User: The target is a DUF2188 domain-containing protein from Microbacteriaceae: MADGDVETMDKDGQWVNRVIGEPERSRSYSSRAEAIEAGSALAAELGTTHTVIEATPTGDITDPGV

The starting binder is a nanobody: DVQLVESGGGLVQPGGSLRLSCAASGRTISTYAMGWFRQAPGKEREFIGAINSSGSSMYYALSEKGRFTISRDNSKNTLYLQMNSLRPEDTAVYYCAAGKDTLYVPEDIFEYWGQGTLVTVSS

Where do they meet?

Model: The binder's CDR2 and adjoining framework run along a target strand, forming backbone hydrogen bonds with its H50, V52 and E54. CDR3 reaches a target helix at R32 and A33. Numbering is sequential along each chain, with no antibody scheme. All structures and effects on binding are computed rather than measured.

User: What does V105R/F110W do to the binder?

Model: It is predicted to be helpful, and becomes the baseline for further substitutions. Neither old CDR3 residue has a steady contact, whereas R105 grazes target R32 and A33, and W110 grazes target D60 and I61. Binder F47, Y59 and L103 gain packing on target T62, I36 and I61, respectively, though binder Y104 leaves target A33. The benefit may come from this wider resettling.

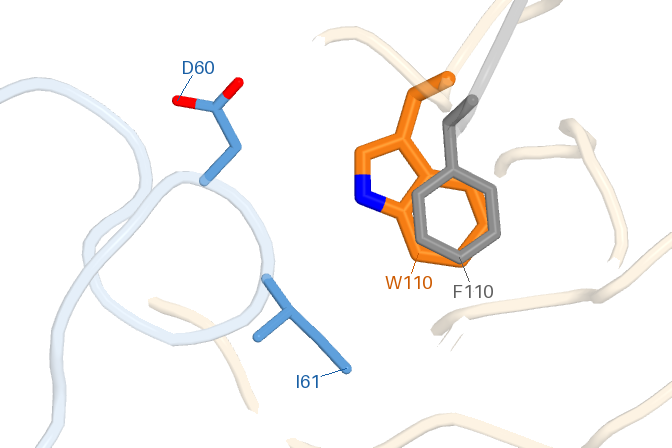
F110W near target D60 and I61, with the old side chain gray, the new one orange and target residues blue. Dashes in these pictures mark polar contacts in a single prediction; the discussion ignores those that don't recur across predictions.

User: What about Y59I/E107Y/D108A?

Model: This variant is far less likely to bind, by the model, and has no reliable pose. In the baseline, Y59 rests against target I36, V52 and I61, E107 skims target D60, and D108 has a backbone hydrogen bond there. Losing the ring or reshaping CDR3 could be responsible.

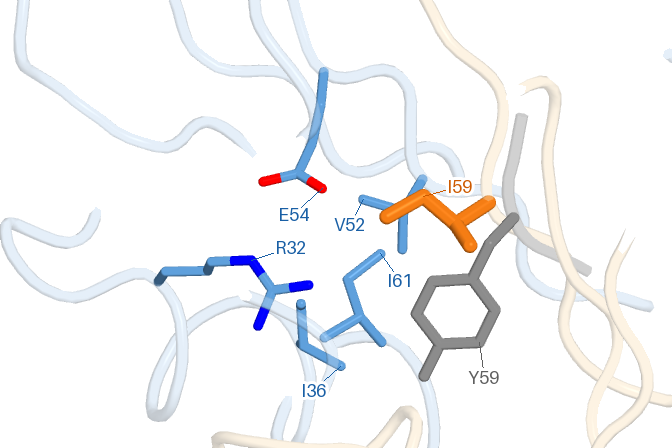
Y59I with target I36, V52 and I61.

User: And S57T/L103I?

Model: The pair is predicted to be advantageous and is carried forward. T57 keeps serine's hydrogen bond and packing with target H50. I103 keeps the backbone bond to target R32, but exchanges leucine's contact with target I61 for A33, I36 and E37. Isoleucine's earlier branch may fit the helix better, although neither substitution is tested alone.

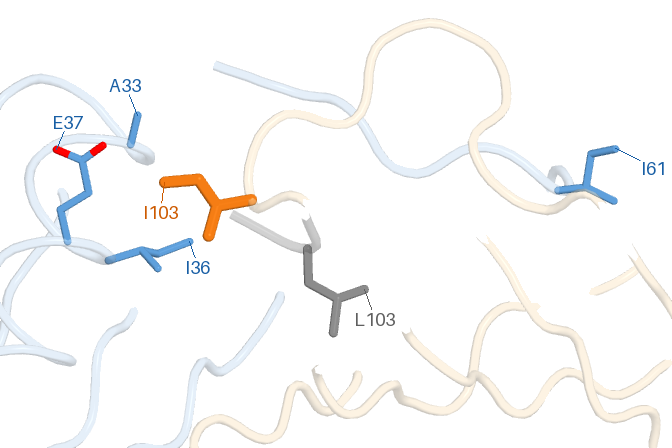
L103I with target A33, I36, E37 and I61.

User: How does M58I/E107L fare?

Model: It is predicted to be harmless but no better, so the baseline stands. I58 retains methionine's backbone bonds to target H50 and V52, which need no side-chain atoms. Position 107 trades a faint touch on target T62 for packing against target G59, without evident net gain.

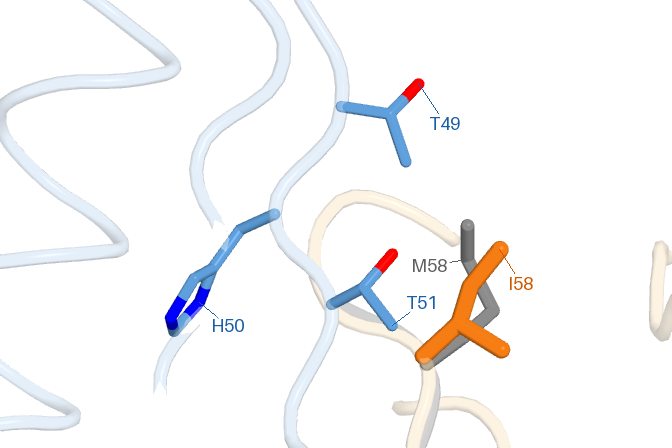
M58I beside target T49, H50 and T51.

User: What happens with S56G/R105S/E107T?

Model: The variant is predicted to bind more weakly and is set aside. G56 turns a marginal contact with target H50 into a backbone bond, while position 107 remains peripheral. S105 only brushes target R32, removing a close pairing of positive charges. These contacts don't explain the decline, though glycine's flexibility might carry a cost.

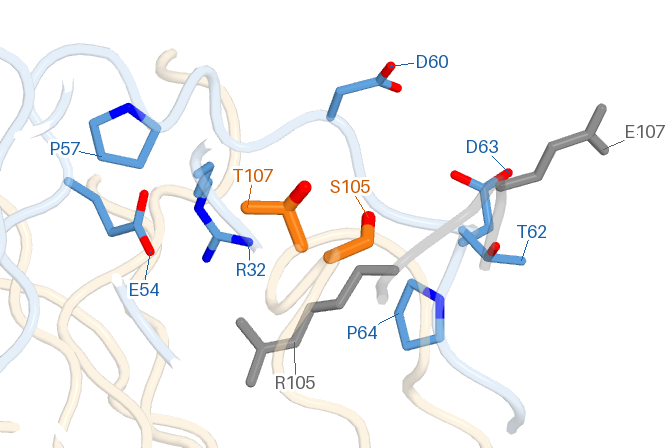
R105S and E107T near target R32, D60 and T62.

User: And T57E/M58L/R105D?

Model: That is predicted to be severely damaging, with no dependable placement on the target. It replaces two residues bonded to target H50 and reverses the charge beside target R32. The target carries acids nearby, including E54 and D60, so two extra carboxylates may be unwelcome.

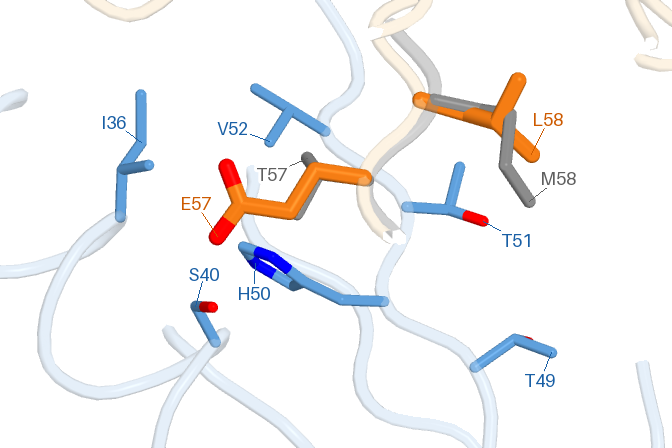
M58L and T57E overlaid on the baseline pose, with target S40, H50 and V52.

User: What about T57S/M58T/R105Y?

Model: By the model, binding is much less likely, and no clear pose emerges. Serine at 57 already bonds to target H50 in the starting design, so suspicion falls more on shortening residue 58 along the strand or replacing the arginine beside target R32.

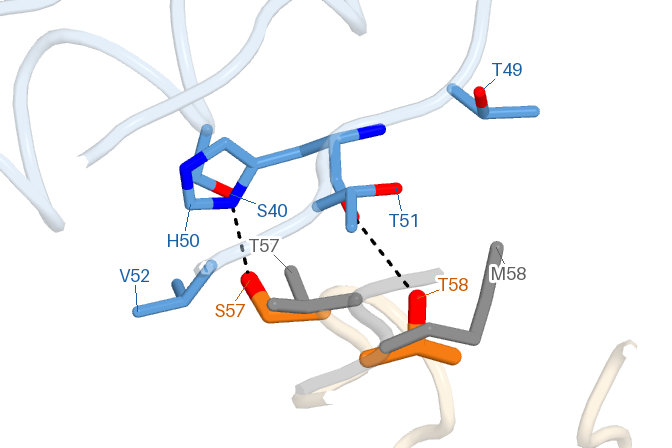
M58T and T57S with target T49, H50 and V52.

User: How about P106K/D108I?

Model: The pair is predicted to be very harmful, leaving the pose uncertain. Both original residues merely graze target T62, so direct contacts explain little. Proline's rigidity and aspartate's polarity may help shape CDR3.

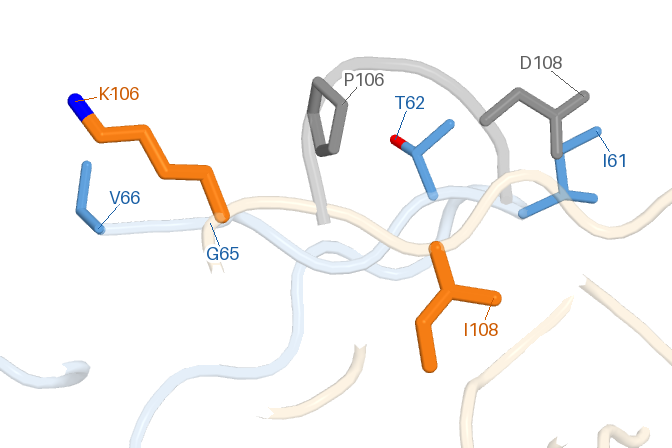
D108I and P106K overlaid on the baseline pose, near target I61, T62 and G65.

User: What does A33L/S56Q/M58I do?

Model: This variant is predicted to bind more tightly and becomes the baseline. Where serine hardly reaches target H50, Q56 pairs with its backbone, packs against target A44 and hydrogen-bonds to the backbone of target T48. Glutamine's length and amide plausibly suit this spot between helix and strand. I58 keeps its backbone bonds and adds packing on target T49. Binder position 33, in CDR1, has no steady contact before or after. The three contributions can't be separated.

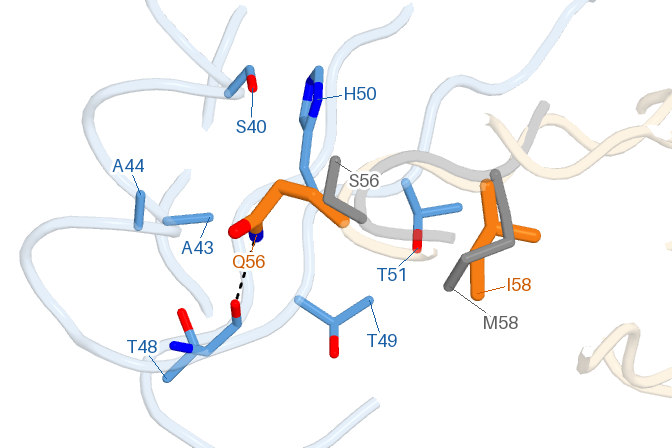
M58I and S56Q with target A44, T48, T49 and H50.

User: And Y59W/I103F?

Model: The pair is predicted to be harmful. W59 adds target E54 to tyrosine's contact with V52, and F103 shifts along the target helix, losing A33 and gaining S40. Binder I58 also loses target T49. The larger rings may nudge the binder out of a close fit.

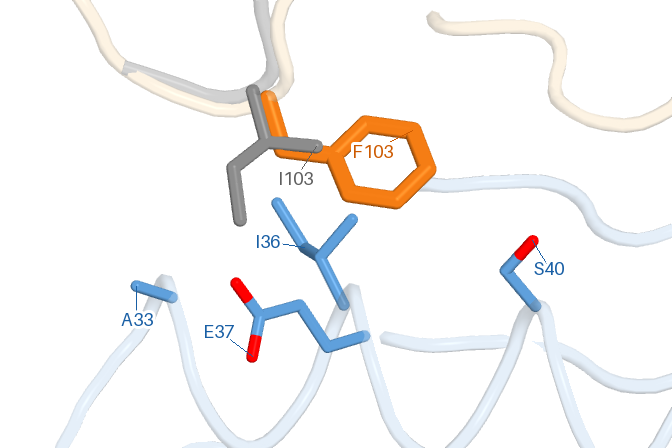
I103F against target A33, I36, E37 and S40.

User: What comes of T57Y/R105Y?

Model: The model makes it far less likely to bind and cannot place it reliably. Baseline T57 bonds to target H50, and R105 lies against target R32 and I61. Tyrosine may be too bulky for the first site, and lacks arginine's flexibility and charge at the second.

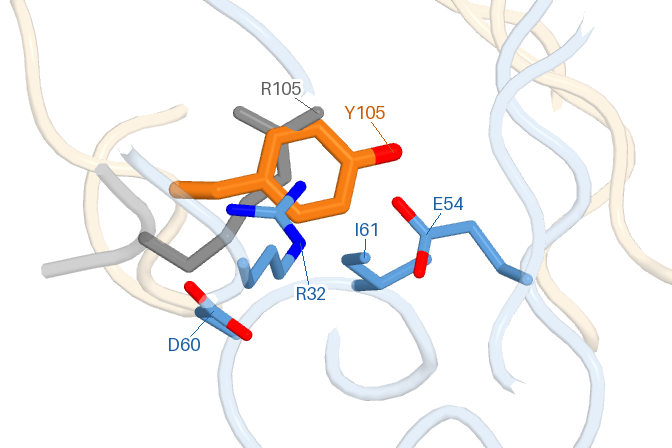
R105Y overlaid on the baseline pose, with target R32, E54, D60 and I61.

User: How does Y59E/I103V/I109F compare?

Model: It is predicted to bind much more weakly. E59 still meets target V52 and gains a salt bridge to target R32, but sits close to the target's negative E54. The shorter V103 loses target E37, and position 109 has no steady contact either way. Repulsion and thinner packing may outweigh the gains, which include a salt bridge from binder R45 to target D60.

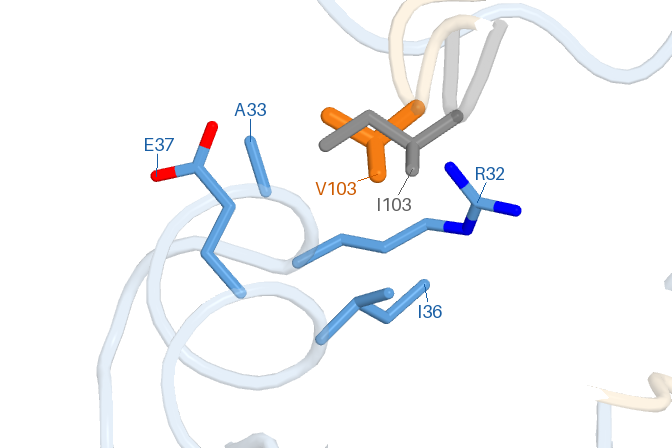
I103V with target R32, A33, I36 and E37.

User: What about Q56S/R105Y?

Model: This is predicted to be damaging. Serine gives up glutamine's contacts with target A44 and T48 and its backbone bond to target H50. Y105 still lies against target R32 but exchanges target I61 for D60. The losses at 56 offer a plausible cause, though 105 may contribute.

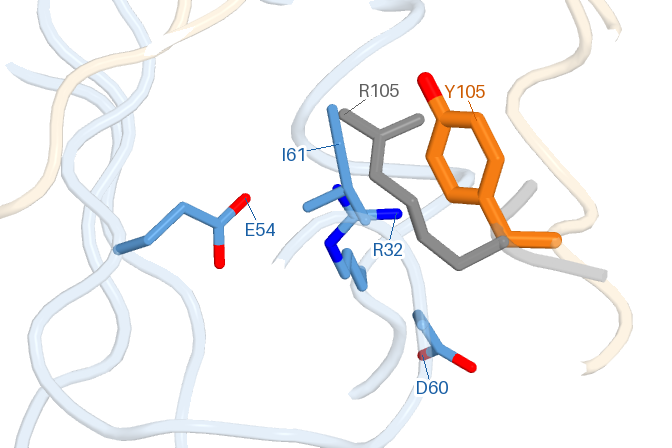
R105Y among target R32, E54, D60 and I61.

User: And Y59V/I103R?

Model: Binding becomes far less likely, by the model, and the pose shifts. V59 keeps target V52 and adds E54, but R103 loses all of isoleucine's steady contacts with the helix. Binder Y104 also leaves target A33. A long, charged side chain probably suits the nonpolar patch at target A33 and I36 poorly.

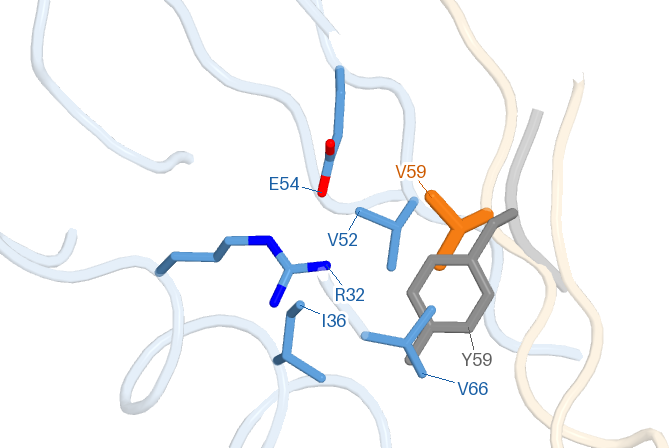
Y59V with target I36, V52 and E54.

User: What does T57D/Y104R do?

Model: It is predicted to be strongly harmful. D57 hydrogen-bonds to target S40 as well as H50, but loses threonine's packing on the histidine. R104 has no steady contact where tyrosine leans on target A33. The added bond apparently cannot make up for the lost packing.

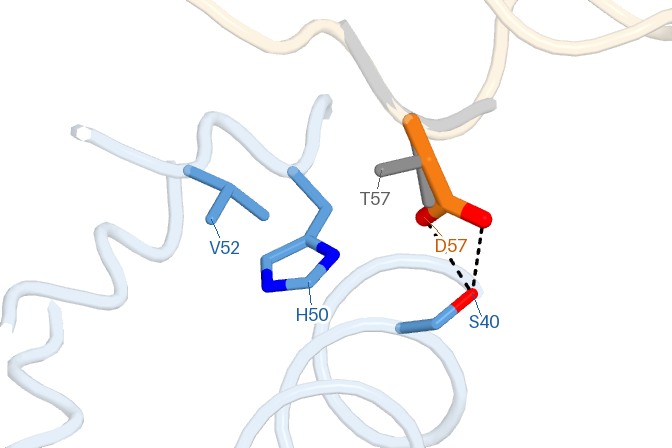
T57D beside target S40, H50 and V52.

User: How about I58N/R105V?

Model: Much weaker binding is predicted, without a trustworthy pose. Baseline I58 pairs with the target strand and touches its T49, and asparagine is more polar and less inclined to form strands. Valine may also be too short to replace arginine against target R32 and I61.

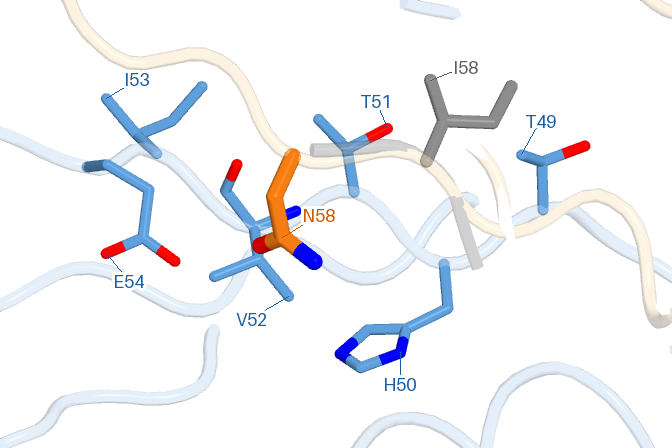
I58N overlaid on the baseline pose, along target T49 to E54.

User: And Y59E/I103Q?

Model: The pair is predicted to be highly damaging, and its position on the target is unresolved. Baseline Y59 covers target V52, while I103 covers target A33 and I36. Charged or strongly polar replacements probably match these nonpolar surfaces badly.

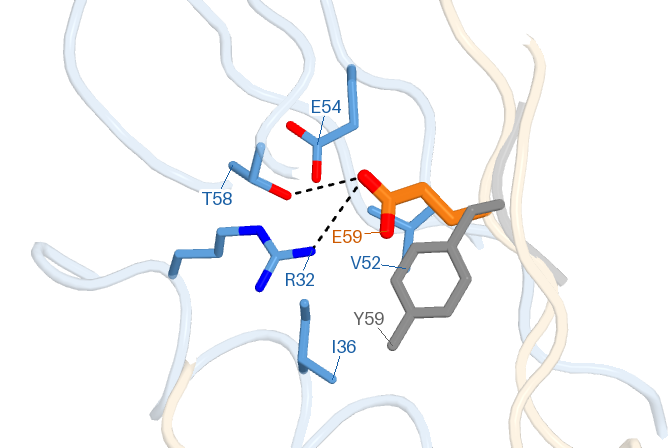
Y59E with target R32, I36, V52 and E54.

User: What about I58N/I103Y/R105I?

Model: This variant is much less likely to bind, by the model, which finds no convincing pose. It puts a polar residue against the target strand, a large ring against the helix and a short hydrophobe beside target R32. Any of these could disrupt the baseline's packing.

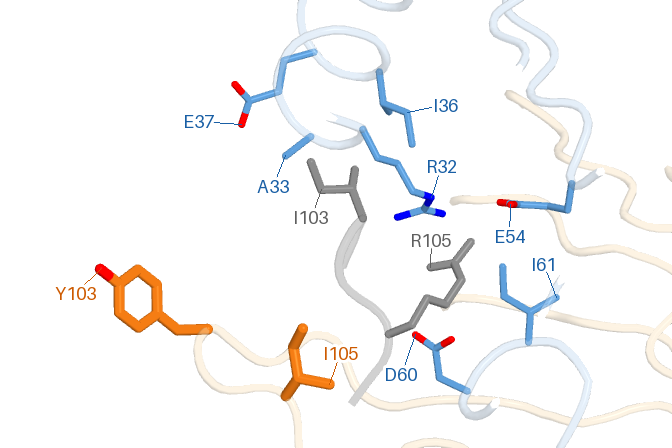
I103Y and R105I overlaid on the baseline pose, with target R32, A33, I36 and I61.

User: Which design is best overall?

Model: The baseline carrying A33L/S56Q/S57T/M58I/L103I/V105R/F110W is far more likely to bind than the starting design, by the model, with moderate confidence in its interface. Its sequence is: DVQLVESGGGLVQPGGSLRLSCAASGRTISTYLMGWFRQAPGKEREFIGAINSSGQTIYYALSEKGRFTISRDNSKNTLYLQMNSLRPEDTAVYYCAAGKDTIYRPEDIWEYWGQGTLVTVSS

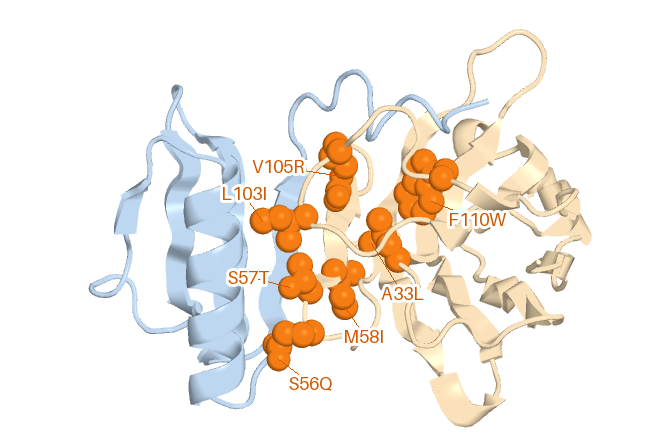
The final complex, with the target pale blue, the binder pale orange and side chains that differ from the start as orange spheres.

User: What does this target want from a binder?

Model: The predictions favor backbone pairing with target H50, V52 and E54, supplied by binder Q56, I58, Y60 and L62. Along that stretch, they favor a long polar side chain at 56 reaching target A44 and T48, a small hydroxyl-bearing one at 57 against target H50, a hydrophobe such as isoleucine at 58, and tyrosine at 59 over target V52.

In CDR3, they favor isoleucine at 103 and tyrosine at 104 against the helix, and arginine at 105 beside target R32 and I61. Every variant replacing that arginine fares worse, despite the like charge next to it.

They disfavor acids at binder 57 and 59, aromatic or polar residues at 103, and replacing P106 and D108 together. Because every variant combines substitutions, these preferences for single positions remain inferences.